# A minibinder for bacterial 5-formyltetrahydrofolate cyclo-ligase

Target sequence: MEDAGEKKKEIIGEVEAVLDALPPEEKSRKQKTIEERLFGFANFMEAKVVLLYLAKQGEVETLDIIKRALEGGKMVVLPVFNRESSKTTLYKVENSPEDLIDGPDGCLTPDPSRCKTVPINHIDIAIVPGQAFDEKGGRIGIGDKFYDKFVQKLPITTRKVAIAFEEQVISQVPTDSRNKHIDIIVTDSRTIYKI

Starting binder sequence: SRILRYIRIIRPLSRILRPIRRRLKWLYQRSQEAEEEGNEEKAEELERMIRRLLRIRDPFIAIKYEFKFRLRRELERRFGIRGW

Folding the sequences together gives this model.
């Protein structure tokens, strides 16, 4: 019987290979197109308080999205997961890059000495990272356990929107990656609503 | 005029969206109460109602923001107004 963890690694490897095969200029254009489609997405345009993320390997980059959201007057909220306590803290970021510091994985993270916290119920829309998705709300991503638990705590009325390259949308994720409450996927090609 | 036409489209959409948002808030509060009581059957029913109402709401939001964008462009063109 095949291990679900091994299947996830195979899918991630296949998706990464497809993305790496793209000419760098084409990948950059897809990245920009995703940004433009997100900022033209009415639910995102209407939202005042937006949850975003800081990208890890294989995820759509968000620094330009964060900067543009702040310039447009949105409140940007970033989650920080404490693995020892299993606690998630939501930080309001007001100034990019001044409110960000180097984190343990070489990724940026909100500076807790500069950023105030935000209650989870204040989030109007949540932009969720991932390495692969399916059209039924499945997600494969870095830190799945903490992100999955966090997404479940978001109000049901808060739209959970993935941003992804079209190549990251697959026919079906493995069993343990299904039903992760993704409502909408915005890719460089289309907007997908969960059926 | 185009400005008046866009306003005449935007206003009814705002009037439709207001009671929808109020209903969503009410349903969400009821779903939290059902979960706290351990009434999974009720919580699931309320969740289905919320998801349906969100799907009804989203097209109205999309149309509203299309015409708000057109209105902003027309005001910019006619009066030099920016930053809407």

All structures and binding changes described here are computed predictions, not laboratory measurements.

## The target's helix at E46 and loop at I156

The first round tests I61L in the binder's second helix, where I61 rests against target A42 and E46. The variant is expected to bind better than the starting design and becomes the parent sequence, on which further mutations are made. L61 keeps those contacts and adds target N43, while binder I50 reaches target T157 and binder D58 meets target Y193. Leucine branches farther from the backbone, which may suit this surface.

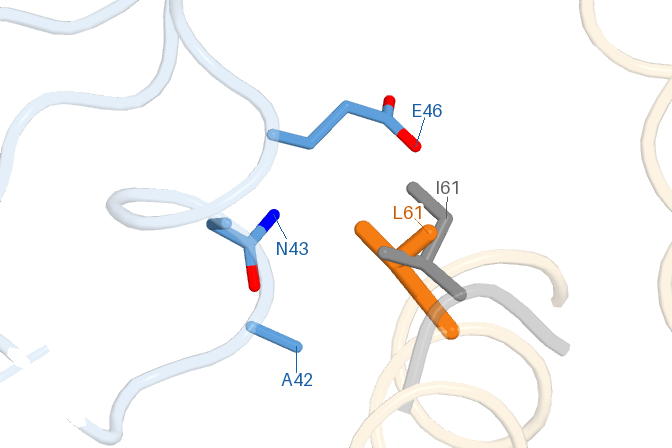
I61L, with the old side chain gray, the new one orange, and target A42, N43 and E46 blue. Each close-up shows one of several predicted models, with close polar atoms joined by dashes; the discussion ignores those that don't recur across predictions.

I50T puts a smaller, polar side chain where the second helix meets target I156 and T157. It is a predicted gain for binding and is kept. T50 touches the same residues, but its neighbors shift: binder L24 gains target T157, binder Y28 and R51 lose target I156, and Y28 also loses T157. These exchanges do not clearly explain the gain.

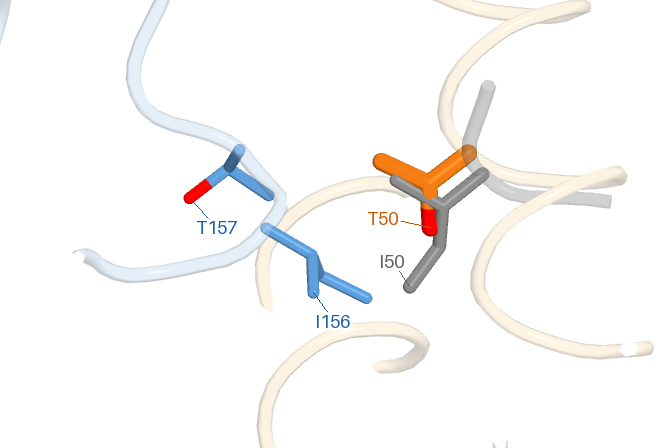
I50T beside target I156 and T157.

T50W replaces that threonine, still against target I156 and T157, with the largest side chain. Prediction places the variant far below the parent sequence, so T50 stays. No reliable bound arrangement emerges, perhaps because the indole ring cannot fit against the loop.

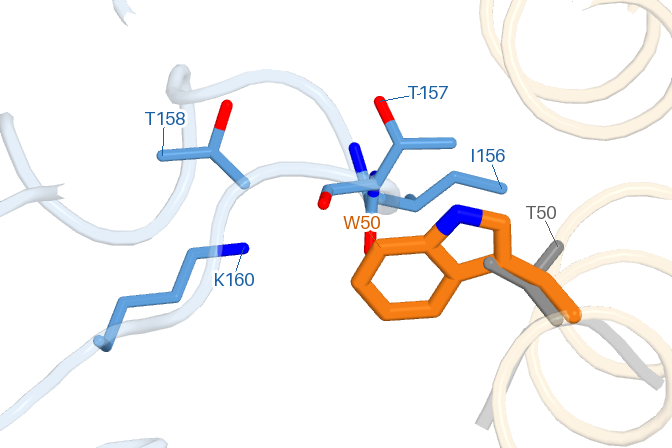
T50W laid onto the earlier design's pose, with target I156, T157, T158 and K160.

Farther along the second helix, Y65K replaces a tyrosine that lies across target A42, M45 and E46 and hydrogen-bonds to E46. With this mutation, modelled binding weakens sharply, and Y65 is retained. K65 forms a salt bridge with target E46 but loses M45, and binder R21 loses its own bridge to E46. A complementary charge apparently cannot replace the ring's broad packing.

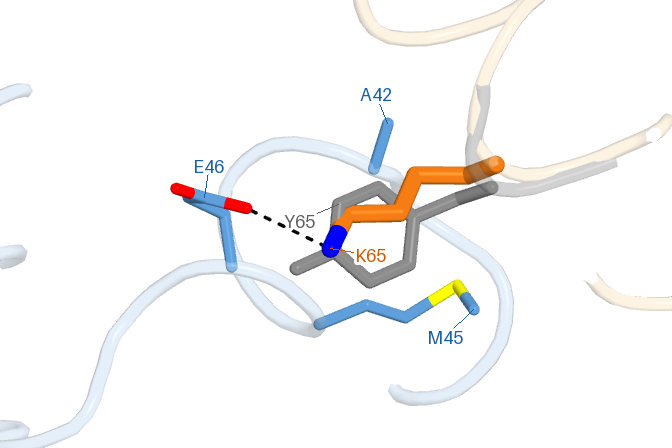
Y65K beside target A42, M45 and E46.

P59I changes a second-helix residue with no steady target contact. Binding is predicted to improve, and the mutation joins the parent sequence. I59 makes no steady contact either, but binder K64 gains a salt bridge to target E46 and binder R51 regains target I156, while binder R57 and L61 lose target N43 and A42, respectively. Proline interrupts helical hydrogen bonding, so replacing it plausibly steadies the helix.

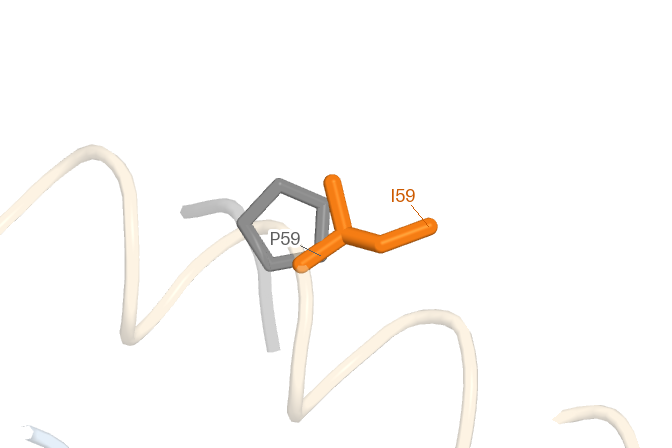
P59I, with no target residue close enough to be drawn.

R21N+T50I removes a first-helix arginine that bridges to target E46 and restores isoleucine where T50 touches target I156. The computed change in binding is an increase, and both mutations carry forward. N21 has no steady contact, while I50 holds target I156, now joined by binder Y28. Binder R57 no longer lies near target R159, possibly easing repulsion between positive charges. Neither mutation can be credited alone, especially as threonine was favored earlier.

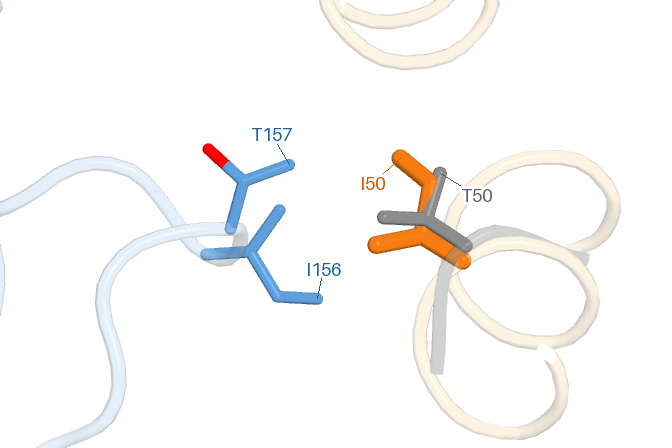
T50I beside target I156 and T157.

## The helical patch from A42 to E46

L61V+A62Q shortens the leucine touching target N43 and E46 and enlarges an alanine that grazes target A42. The variant is expected to fall short of the parent sequence and is set aside. V61 trades N43 for A42, and Q62 hydrogen-bonds to target Y193, which binder D58 no longer touches. The new bond seems insufficient to offset the altered packing.

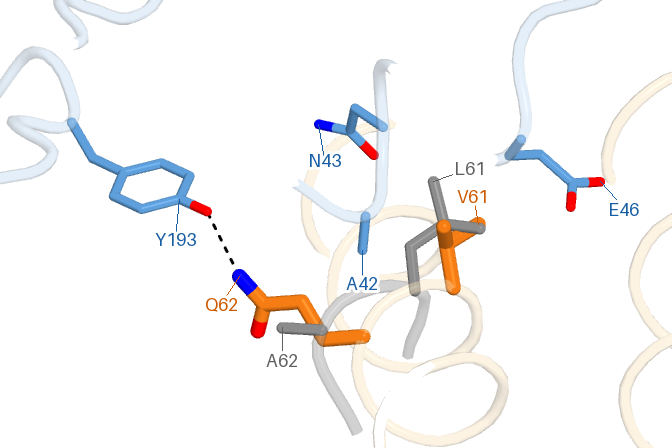
L61V+A62Q with target A42, N43, E46 and Y193.

Y65L puts an aliphatic side chain in place of the tyrosine covering target A42, M45 and E46. It is a large predicted loss for binding and is dropped. L65 still touches A42 and M45 but neither packs against E46 nor hydrogen-bonds to it, suggesting that hydrophobicity alone is not enough here.

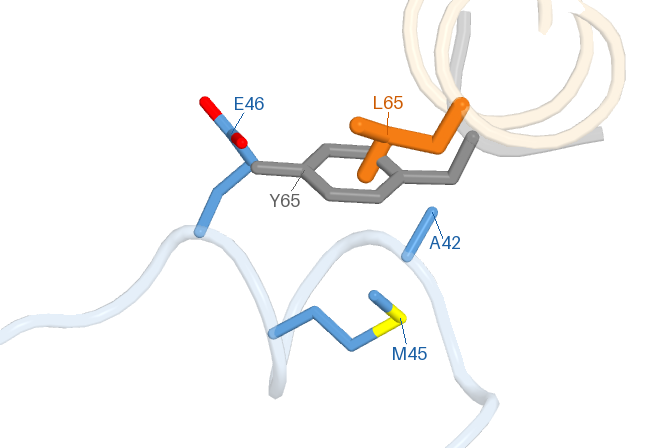
Y65L beside target A42, M45 and E46.

E47D+Y65A shortens a second-helix glutamate touching target I156 and cuts the same tyrosine back to a methyl group. Prediction ranks the pair below the parent sequence, which stands. D47 keeps I156, whereas A65 keeps target A42 and M45 but loses E46, which now pairs with binder K68. The missing tyrosine is the likelier cause, though this round does not isolate it.

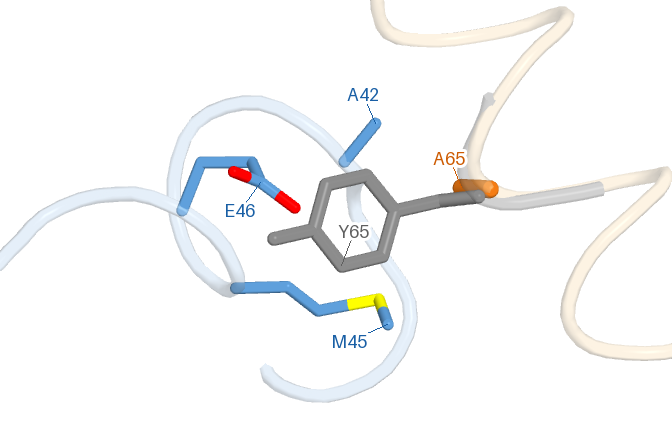
Y65A beside target A42, M45 and E46.

The next round tests L61V alone, again replacing the leucine against target N43 and E46. With valine, predicted binding weakens, so L61 stays. V61 touches A42 and E46 but misses N43, just as isoleucine did. Both β-branched residues thus fare worse than leucine, perhaps because their shape keeps N43 out of reach.

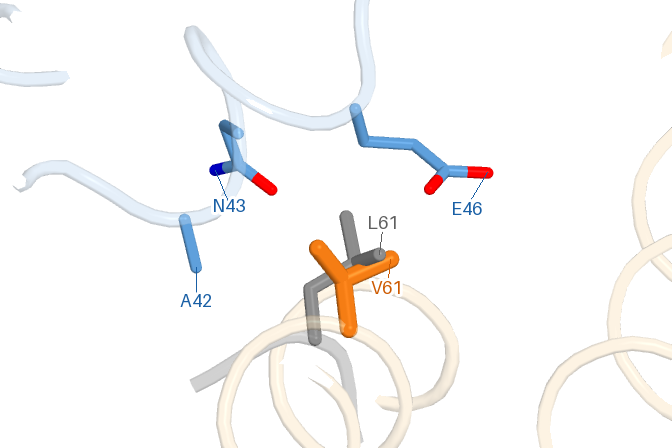
L61V beside target A42, N43 and E46.

## The loop from I156 to R159

R51Y replaces a second-helix arginine that leans on target I156 and lies near the like-charged target K194. Predicted binding is essentially unchanged, and the mutation is not kept. Y51 only brushes target I156, R159 and D183, so any relief from repulsion may be offset by looser packing.

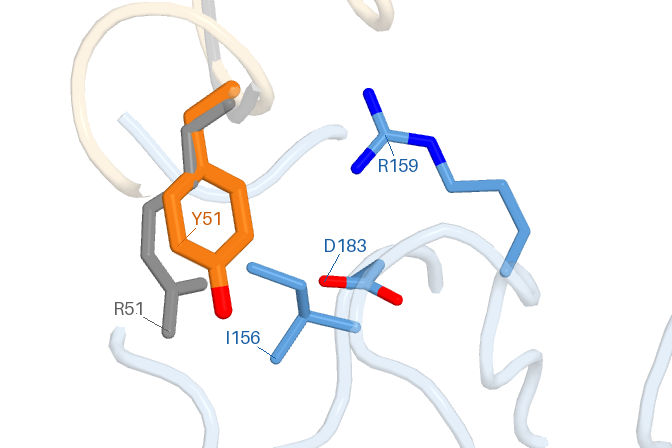
R51Y with target I156, R159 and D183.

E47R reverses the charge of the binder glutamate resting on target I156. The computed change in binding is negligible, and E47 remains. R47 also rests on I156, suggesting that this contact depends on the side chain's carbon stem more than its charged tip.

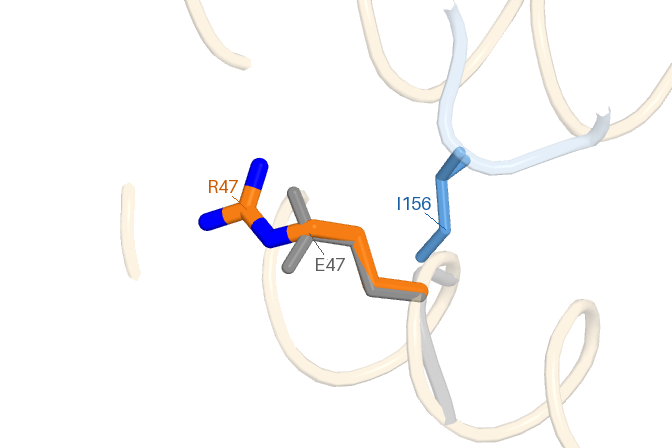
E47R beside target I156.

L54M gives a more flexible side chain to the second-helix position lying against target T157 and R159. The variant is expected to roughly equal the parent sequence, which is retained. M54 preserves both contacts, probably because methionine resembles leucine in volume and hydrophobicity.

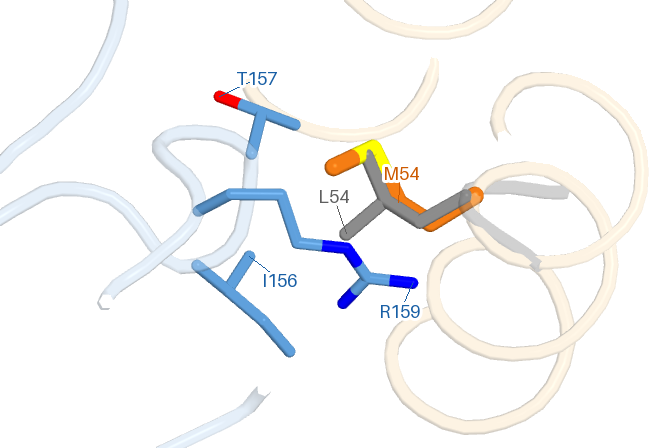
L54M with target I156, T157 and R159.

I50M exchanges the binder isoleucine touching target I156 for an unbranched chain. The mutation is predicted to be about neutral and is not adopted. M50 keeps I156, while binder R57 gains a hydrogen bond to the backbone of target T157 and binder Y28 loses contact with that residue. A flexible chain can apparently fit where rigid tryptophan cannot.

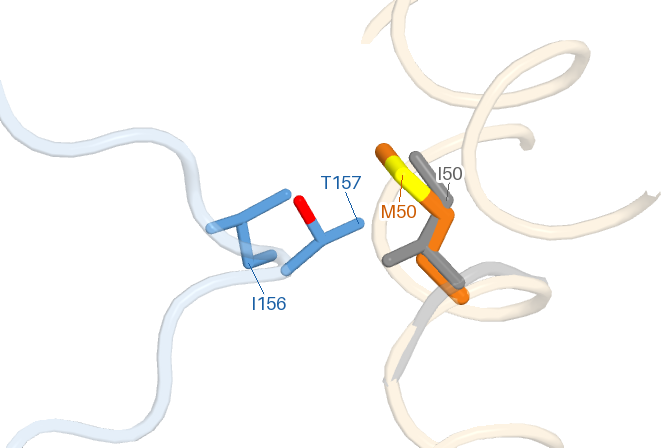
I50M beside target I156 and T157.

L54H places a polar ring where the binder's leucine meets target T157 and R159. Prediction puts it far below the parent sequence, and L54 stays. H54 touches both residues and hydrogen-bonds to R159 and the T157 backbone, while binder L24 loses T157. The new bonds may not repay the cost of stripping water from histidine at a site that suits leucine and methionine.

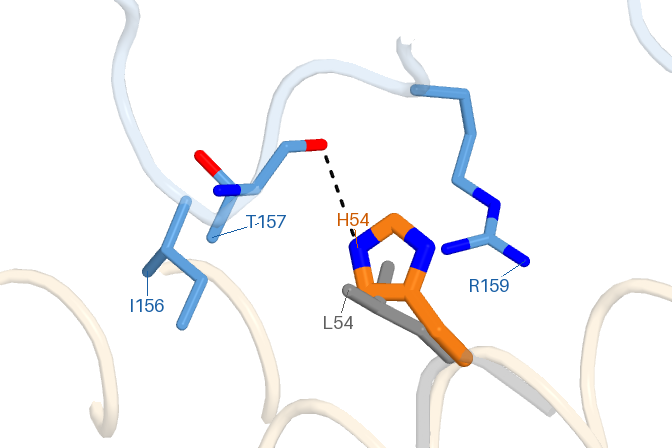
L54H with target I156, T157 and R159.

## The periphery and the two contact patches

L13T+R55G changes a first-helix leucine without steady target contact and a second-helix arginine that skims target R159. With both mutations, modelled binding holds about steady, and neither is kept. T13 has no steady partner and G55 remains marginal to R159, so these side chains probably contribute little to the interface.

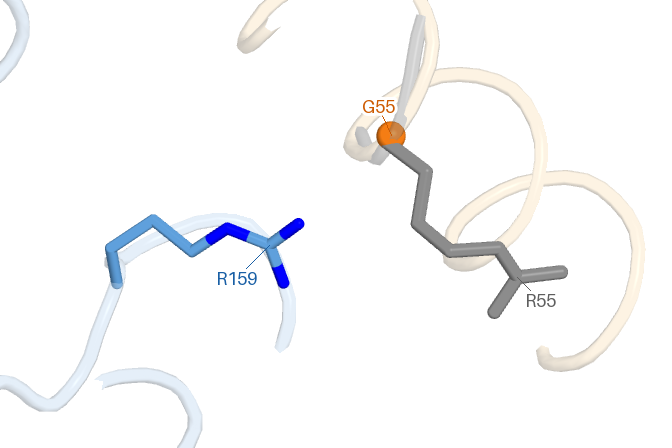
R55G near target R159.

R51Y+Y65G replaces the binder arginine on target I156 and removes the side chain spanning target A42, M45 and E46. Binding is predicted to weaken, leaving the parent sequence in place. Y51 contacts I156, G65 merely grazes A42, and binder K68 bridges to target E46. Since R51Y alone is about neutral, Y65G is the probable cause. The K68 bridge, also seen with A65, may explain why these variants suffer less than Y65K and Y65L.

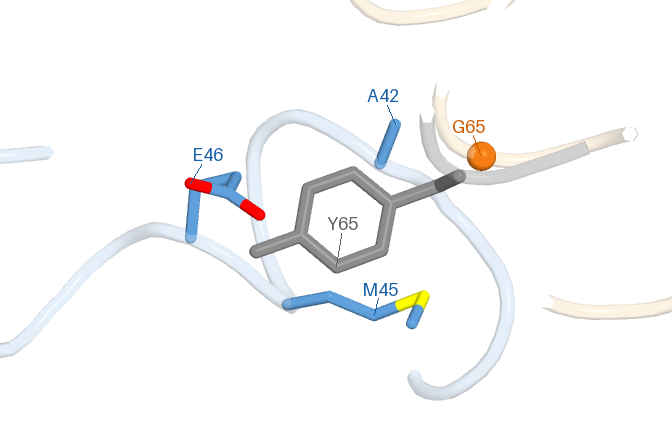
Y65G beside target A42, M45 and E46.

L13T+G83A alters the binder's first helix and its terminal loop, at positions without steady target contact. The computed change in binding is negligible, and the pair is not adopted. Neither new residue engages the target, which likely accounts for the result.

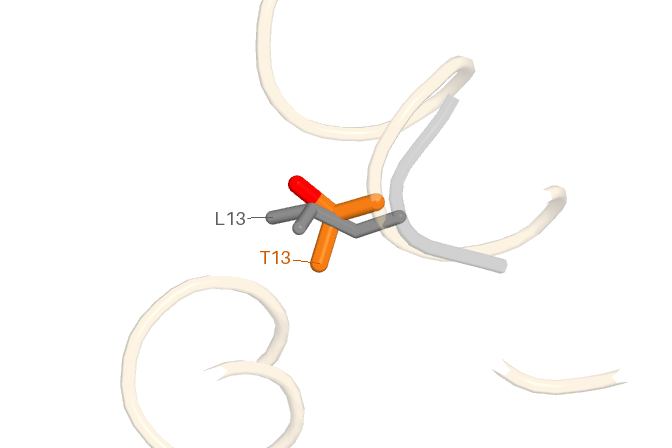
L13T, with no target residue close enough to be drawn.

## The whole interface

The best design in the series carries R21N+P59I+I61L, with position 50 back at isoleucine. It is predicted to bind far better than the start, through a confidently modelled interface.

Final binder sequence: SRILRYIRIIRPLSRILRPINRRLKWLYQRSQEAEEEGNEEKAEELERMIRRLLRIRDIFLAIKYEFKFRLRRELERRFGIRGW

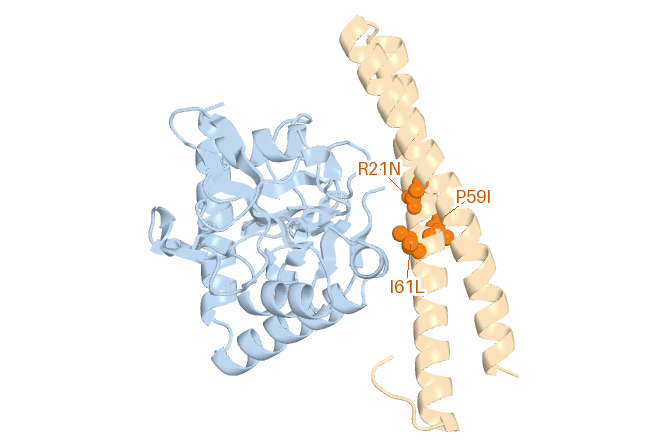
The final complex, with the target pale blue, the binder pale orange and side chains that differ from the start as orange spheres.

The predictions favor a binder helix, without proline at 59, that spans two target patches. At the target's helix, they favor binder Y65 covering A42, M45 and E46 and hydrogen-bonding to E46, with binder L61 reaching N43. Binder K64 pairs with target E46, and binder D58 links target N43, R159 and Y193, although neither position is tested by mutation.

At the target's loop, they favor a medium-sized hydrophobic residue, leucine or methionine, at binder position 54 and accept isoleucine, threonine or methionine at 50, with binder L24 and Y28 packing alongside. Binder positions 13, 47, 51, 55 and 83 appear tolerant, and the salt bridge from R21 seems dispensable. The predicted choices to avoid are tryptophan at 50, histidine at 54, β-branched residues at 61 and loss of the tyrosine at 65, even when a replacement offers a new hydrogen bond or salt bridge.